# A nanobody against a gp53-like domain

The surface covered by this nanobody was a patch of short strands and loops on a gp53-like domain-containing protein from Enterobacteriaceae. It included a lysine, a glycine-rich turn and a loop with two prolines.

Target sequence: MSAFASGSGYQKLPGGYILQWGSANAGNSASTGISNTFPIPFPSGIIIITTGQIDPSYTSAQQPAAVGISSPTLTGFIAKSAAANTDAFNYLAIGY

Starting nanobody: EVQLVESGGGLVQAGGSLRLSCVASGITFEENIMAWYRQPPGNERDWVATIFDDTLRYADSVKGRFTVSRDNAKNTLYLQMNSLEPEDTATYYCWDVDDDIWGQGTLVTVSS

All structures and outcomes here came from prediction, and none from experiment. Residues are numbered sequentially along each chain, not by an antibody scheme. Every mutation was made in the nanobody, and each step was compared with the working design, the best one up to that point.

## Step 1: Glu31→Asp and Phe52→Leu

Glu31 in CDR1 made a backbone hydrogen bond to the target's Lys12, and Phe52 in CDR2 lay against the target's Lys12, Gly16 and Ile18. The pair of mutations was predicted to be favorable and was carried forward.

Asp31 and Leu52 kept those contacts, and the nanobody's Asp53 now met Lys12 too. A smaller residue at 52 may have let it approach, though neither mutation was tried alone.

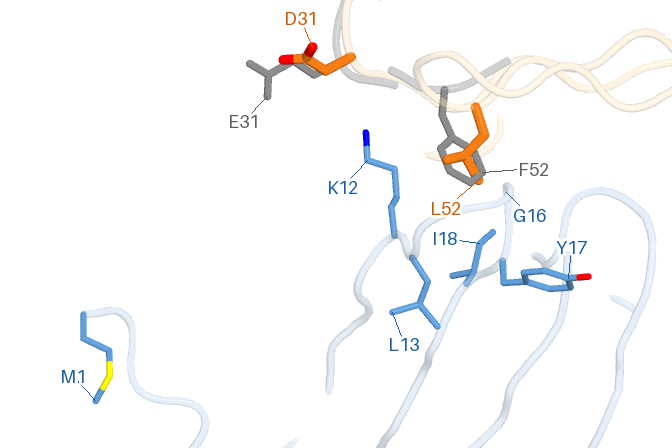
Phe52→Leu and Glu31→Asp near the target's Lys12, Gly16 and Ile18, with old side chains in gray, new ones in orange and target residues in blue. Dashes in these pictures mark polar contacts in a single prediction; the text goes by what most predictions agree on, which may be fewer bonds.

## Step 2: Asp100→Gly

Asp100 in CDR3 rested on the target's Pro41. The variant's modelled grip loosened sharply, and it was dropped.

Gly100 made no lasting contact. Although the nanobody's Asp98 settled against target Tyr10, its Trp95 left target Pro43, and its Asp53 lost both its packing and a salt bridge with Lys12. Removing the side chain may have unsettled CDR3.

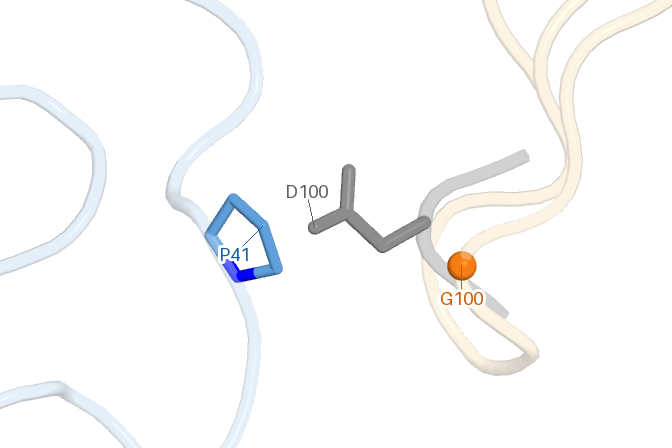
Asp100→Gly beside the target's Pro41.

## Step 3: Ile33→Ser

Ile33 in CDR1 touched the target's Lys12, Ile18 and Pro43. The model suggested that serine left affinity far lower than before, so isoleucine stayed.

Ser33 hydrogen-bonded to Lys12 but gave up the nonpolar contacts. The nanobody's Asp53 lost Lys12, while its Asp98 abandoned a hydrogen bond to Tyr10 and paired with the lysine. New polar bonds apparently could not replace the hydrophobic filling.

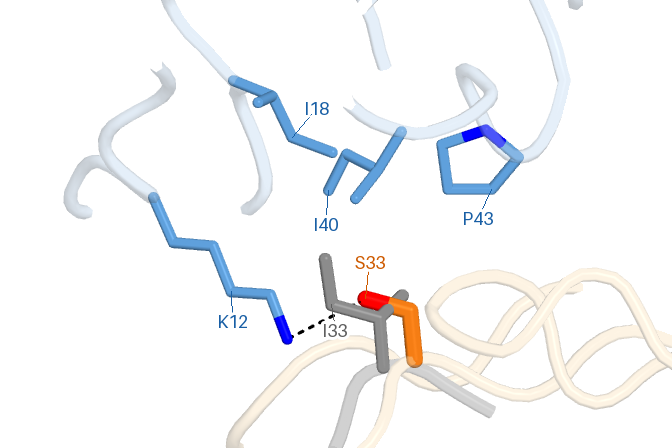
Ile33→Ser among the target's Lys12, Ile18 and Pro43.

## Step 4: Leu52→Val, Thr55→His and Asp100→Asn

Leu52 contacted the target's Lys12, Gly16 and Ile18, Thr55 in CDR2 covered Gly15 and Gly16, and Asp100 touched Pro41. The combination was computed to be favorable, and all three mutations entered the working design.

Val52 kept Lys12 and Gly16 but no longer reached Ile18, and Asn100 stayed on Pro41. His55 lay over both glycines and added a hydrogen bond to the Gly15 backbone. Glycines leave their backbone exposed, which may suit histidine, but no one mutation could be credited.

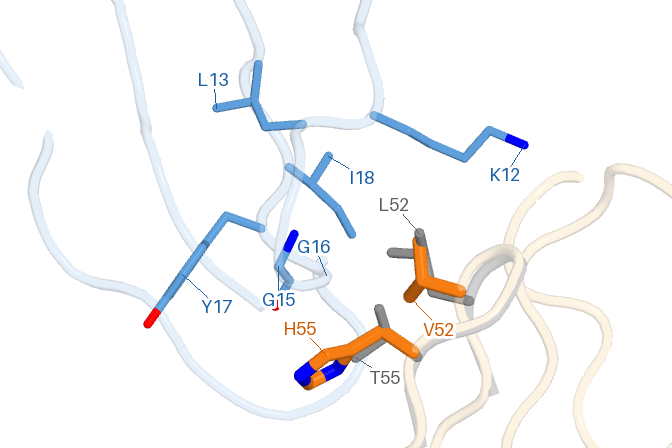
Leu52→Val and Thr55→His near the target's Lys12, Gly15, Gly16 and Ile18.

## Step 5: Val52→Tyr

Val52 sat against the target's Lys12 and Gly16. With tyrosine there, the predicted grip loosened greatly, and valine was retained.

Tyr52 kept both contacts and hydrogen-bonded to the backbone of target Leu13. However, the nanobody's Asp53 lost Lys12, which paired with Asp98 instead. A ring even longer than the original phenylalanine probably disturbed the arrangement around the lysine.

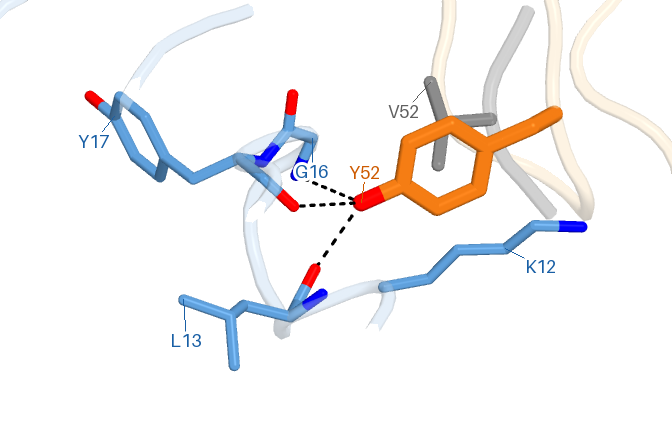
Val52→Tyr near the target's Lys12, Leu13 and Gly16.

## Step 6: His55→Tyr and Asp98→Arg

His55 covered the target's glycine turn and bonded to Gly15, while Asp98 in CDR3 hydrogen-bonded to the target's Tyr10. The model put affinity far lower with these mutations, and both were discarded.

The variant could not be placed reliably, so its contacts were unknown. Introducing a positive charge near Lys12 was a plausible cause, but the bulkier Tyr55 may also have mattered.

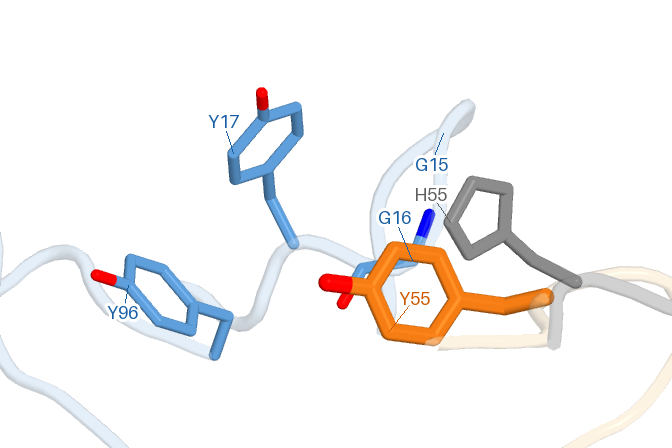
His55→Tyr beside the target's Gly15, Gly16 and Tyr96.

## Step 7: Phe29→Val

Phe29 in CDR1 had no consistent contact with the target. The mutation was favorable in the prediction and joined the working design.

Val29 did not engage the target either. Elsewhere, the nanobody's Arg57 gained a hydrogen bond to the Gly16 backbone, Asp98 nestled against Tyr10, and Ile33 lost Pro43. The benefit was presumably indirect, perhaps through the way CDR1 settled.

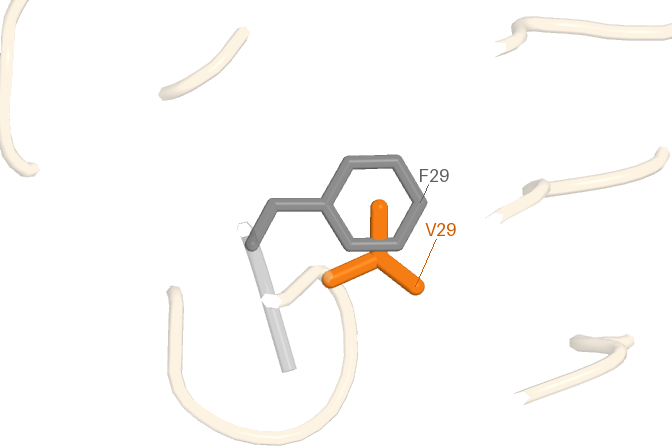
Phe29→Val, with no target residue near enough to be drawn.

## Step 8: Val52→Tyr and Arg57→Ala

Val52 touched the target's Lys12 and Gly16. Arg57 in CDR2 hydrogen-bonded to the backbones of Gly15 and Gly16 and leaned on the target's Tyr96. The computed grip became much looser, and the variant was set aside.

No trustworthy pose emerged. Alanine could not supply arginine's side-chain hydrogen bonds, but Tyr52 had already fared badly alone, so the cost of Ala57 remained unclear.

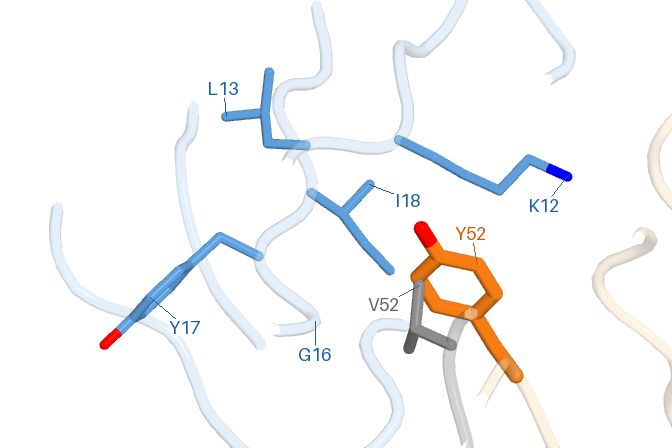
Val52→Tyr near the target's Lys12, Gly16 and Ile18.

## Step 9: Ile33→Thr, Thr50→Phe and Val97→Tyr

Ile33 contacted the target's Lys12 and Ile18, Thr50 in CDR2 touched Pro43, and Val97 in CDR3 lay across Pro41 and Pro43. The model suggested a much lower affinity for the trio, and none was kept.

The binding position was uncertain. Two new aromatic rings may have crowded the proline loop, and Thr33 offered less nonpolar surface, but these effects could not be separated.

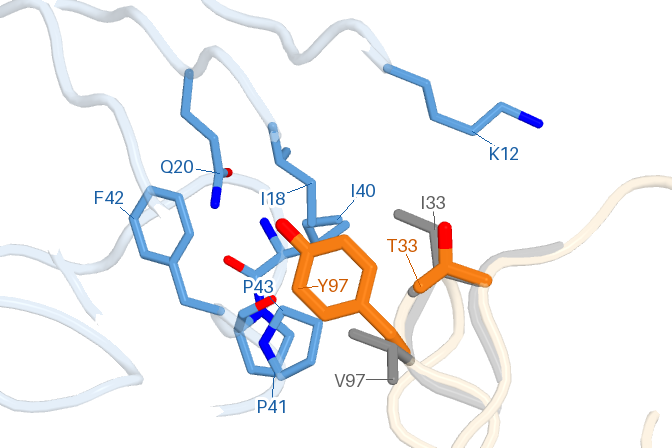
Val97→Tyr and Ile33→Thr near the target's Lys12, Ile18, Pro41 and Pro43.

## Step 10: Asp98→Val

Asp98 both touched and hydrogen-bonded to the target's Tyr10. Valine was predicted to be strongly unfavorable, and aspartate remained.

Val98 found no stable partner, and the nanobody docked differently. Valine's side chain cannot form hydrogen bonds, which suggested that the bond to Tyr10 had helped fix the orientation.

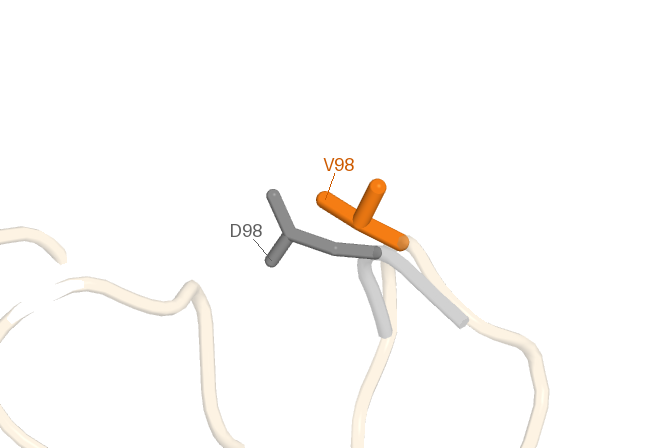
Asp98→Val, with no target residue within drawing range.

## Step 11: Asp31→Glu, Asp53→Leu and Asp98→Ala

Asp31 made a backbone hydrogen bond to the target's Lys12, Asp53 in CDR2 formed a salt bridge with it, and Asp98 held Tyr10. The modelled grip slackened severely, and the working design was unchanged.

The nanobody shifted to another pose, where Glu31 had no regular contact, Leu53 met the target's Ile48 and Ala98 only grazed its Met1. Losing two acidic anchors at once was the likeliest explanation, since Glu31 had been compatible with the original pose.

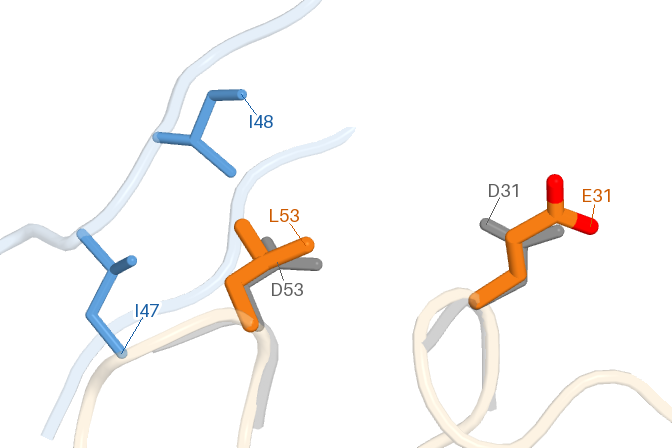
Asp53→Leu and Asp31→Glu, shown with the target's Ile47 and Ile48.

## Step 12: Arg57→Val

Arg57 bonded to the backbone of the target's glycine turn and rested against Tyr96. The model suggested that valine left affinity far lower, so arginine was kept.

Val57 merely brushed Gly15 and Gly16. This site seemed to need a long side chain able to donate hydrogen bonds, and valine offered neither reach nor donors.

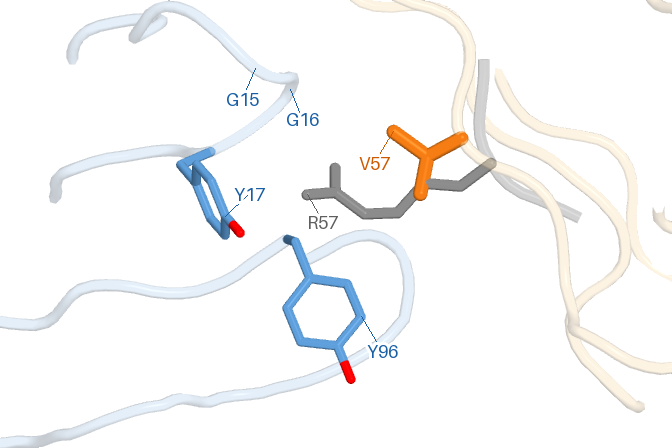
Arg57→Val near the target's Gly15, Gly16 and Tyr96.

## Step 13: Thr50→Asp and Val52→Thr

Thr50 lay against the target's Pro43, and Val52 against Lys12 and Gly16. The pair was computed to be highly unfavorable and was not adopted.

The model did not settle on a convincing complex. A charge against proline and a hydroxyl in place of a valine methyl may each have been costly to bury.

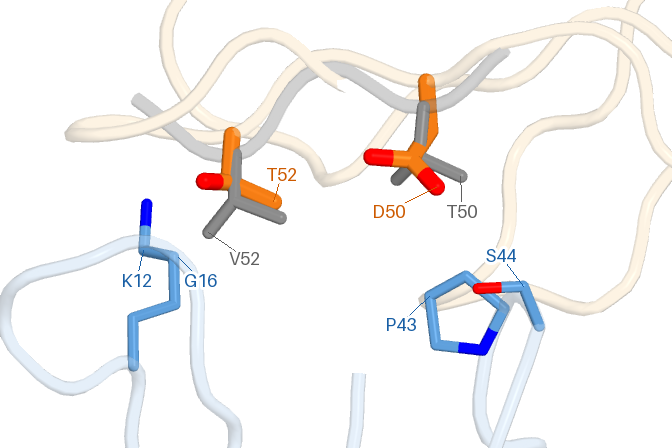
Thr50→Asp and Val52→Thr near the target's Lys12, Gly16, Pro43 and Ser44.

## Step 14: Asn100→Pro

Asn100 touched the target's Pro41. The predicted grip of the proline variant was far looser, and asparagine stayed.

Pro100 had no lasting contact, and the nanobody's Trp95 and Val97 both came off the target's Pro43. Proline's rigid backbone may have bent CDR3 out of shape.

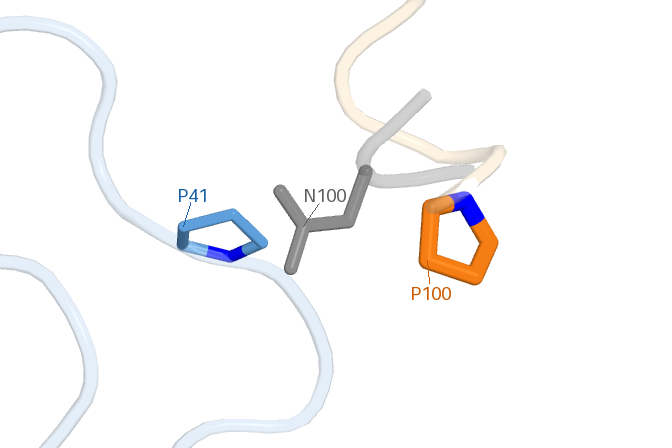
Asn100→Pro beside the target's Pro41.

## Step 15: Ile33→Thr, Val52→Ile and Arg57→Gly

Ile33 and Val52 both met the target's Lys12, along with Ile18 and Gly16 respectively, and Arg57 held the glycine turn. Modelled affinity fell steeply, and the mutations were dropped.

In an altered pose, Thr33 hydrogen-bonded to the target's Tyr10, Ile52 touched Lys12 and Pro43, and Gly57 skimmed Pro43. The single mutations at 33 and 57 pointed to those positions as likely causes, leaving the effect of Ile52 unknown.

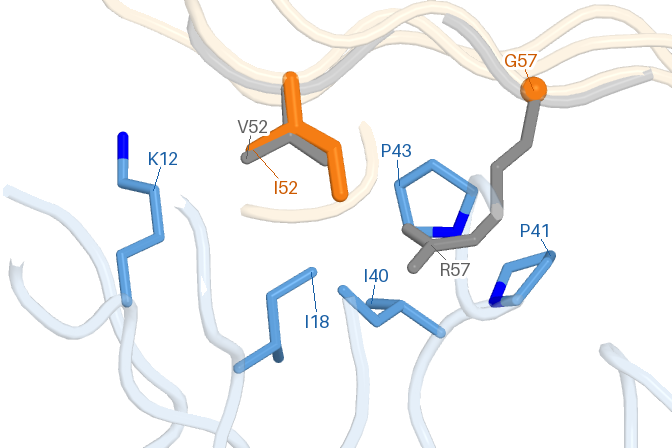
Val52→Ile and Arg57→Gly, shown with the target's Lys12, Ile18, Pro41 and Pro43.

## Step 16: Asn100→Leu

Asn100 rested on the target's Pro41. Leucine was predicted to be very unfavorable and was not kept.

Leu100 still touched Pro41, but the nanobody's Val97 lost that proline and gained target Ile40, while Trp95 lost Pro43. As with glycine and proline, the neighbors suffered, hinting that a small polar side chain here supported CDR3.

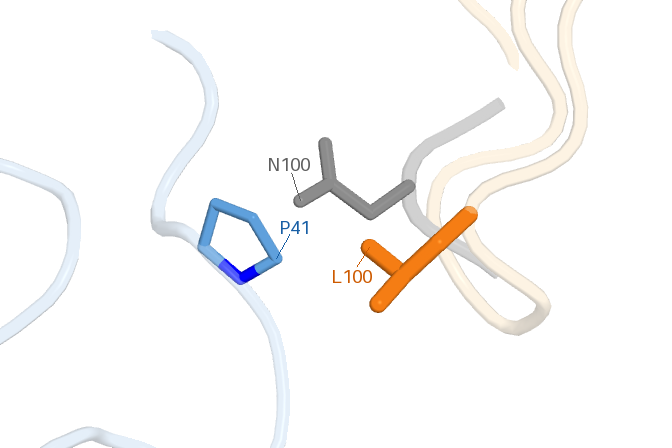
Asn100→Leu beside the target's Pro41.

## The resulting design

The best design overall came from step 7 and differed from the start by Phe29→Val, Glu31→Asp, Phe52→Val, Thr55→His and Asp100→Asn. It was predicted to bind far better than the starting nanobody, with a confidently modelled interface.

Final nanobody: EVQLVESGGGLVQAGGSLRLSCVASGITVEDNIMAWYRQPPGNERDWVATIVDDHLRYADSVKGRFTVSRDNAKNTLYLQMNSLEPEDTATYYCWDVDDNIWGQGTLVTVSS

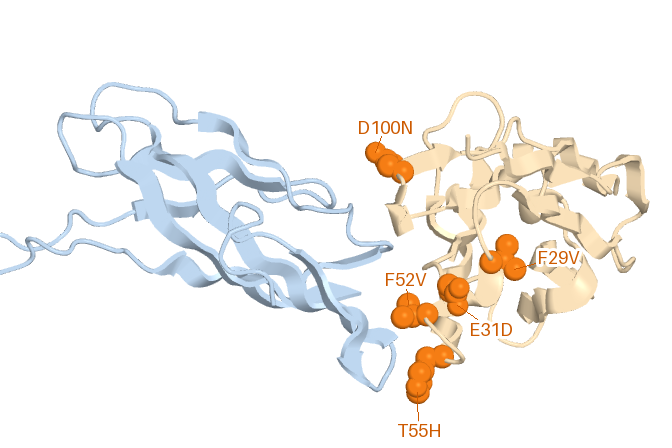
The whole final complex, with the target in pale blue, the nanobody in pale orange and the side chains that differ from the start as orange spheres.

## What this target wants from a binder

Around the target's Lys12, the predictions favored nonpolar side chains alongside an acidic partner: isoleucine at nanobody position 33, compact valine at 52 and aspartate at 53, with a backbone hydrogen bond from Asp31. They favored arginine at 57 to bond to the target's glycine turn, with histidine at 55 covering it, and aspartate at 98 for the target's Tyr10.

The target's Pro41–Ser44 stretch was held by the nanobody's Thr50, Trp95 and Val97, plus framework Tyr37 and Trp47, although none was mutated alone. Position 100 did best with asparagine or aspartate, and position 29, outside the interface, did better with valine than phenylalanine.

The predictions argued against serine at 33, tyrosine at 52, shortening Arg57, replacing Asp98, and glycine, proline or leucine at 100. A new hydrogen bond was not enough to rescue a variant that disrupted the contacts around Lys12.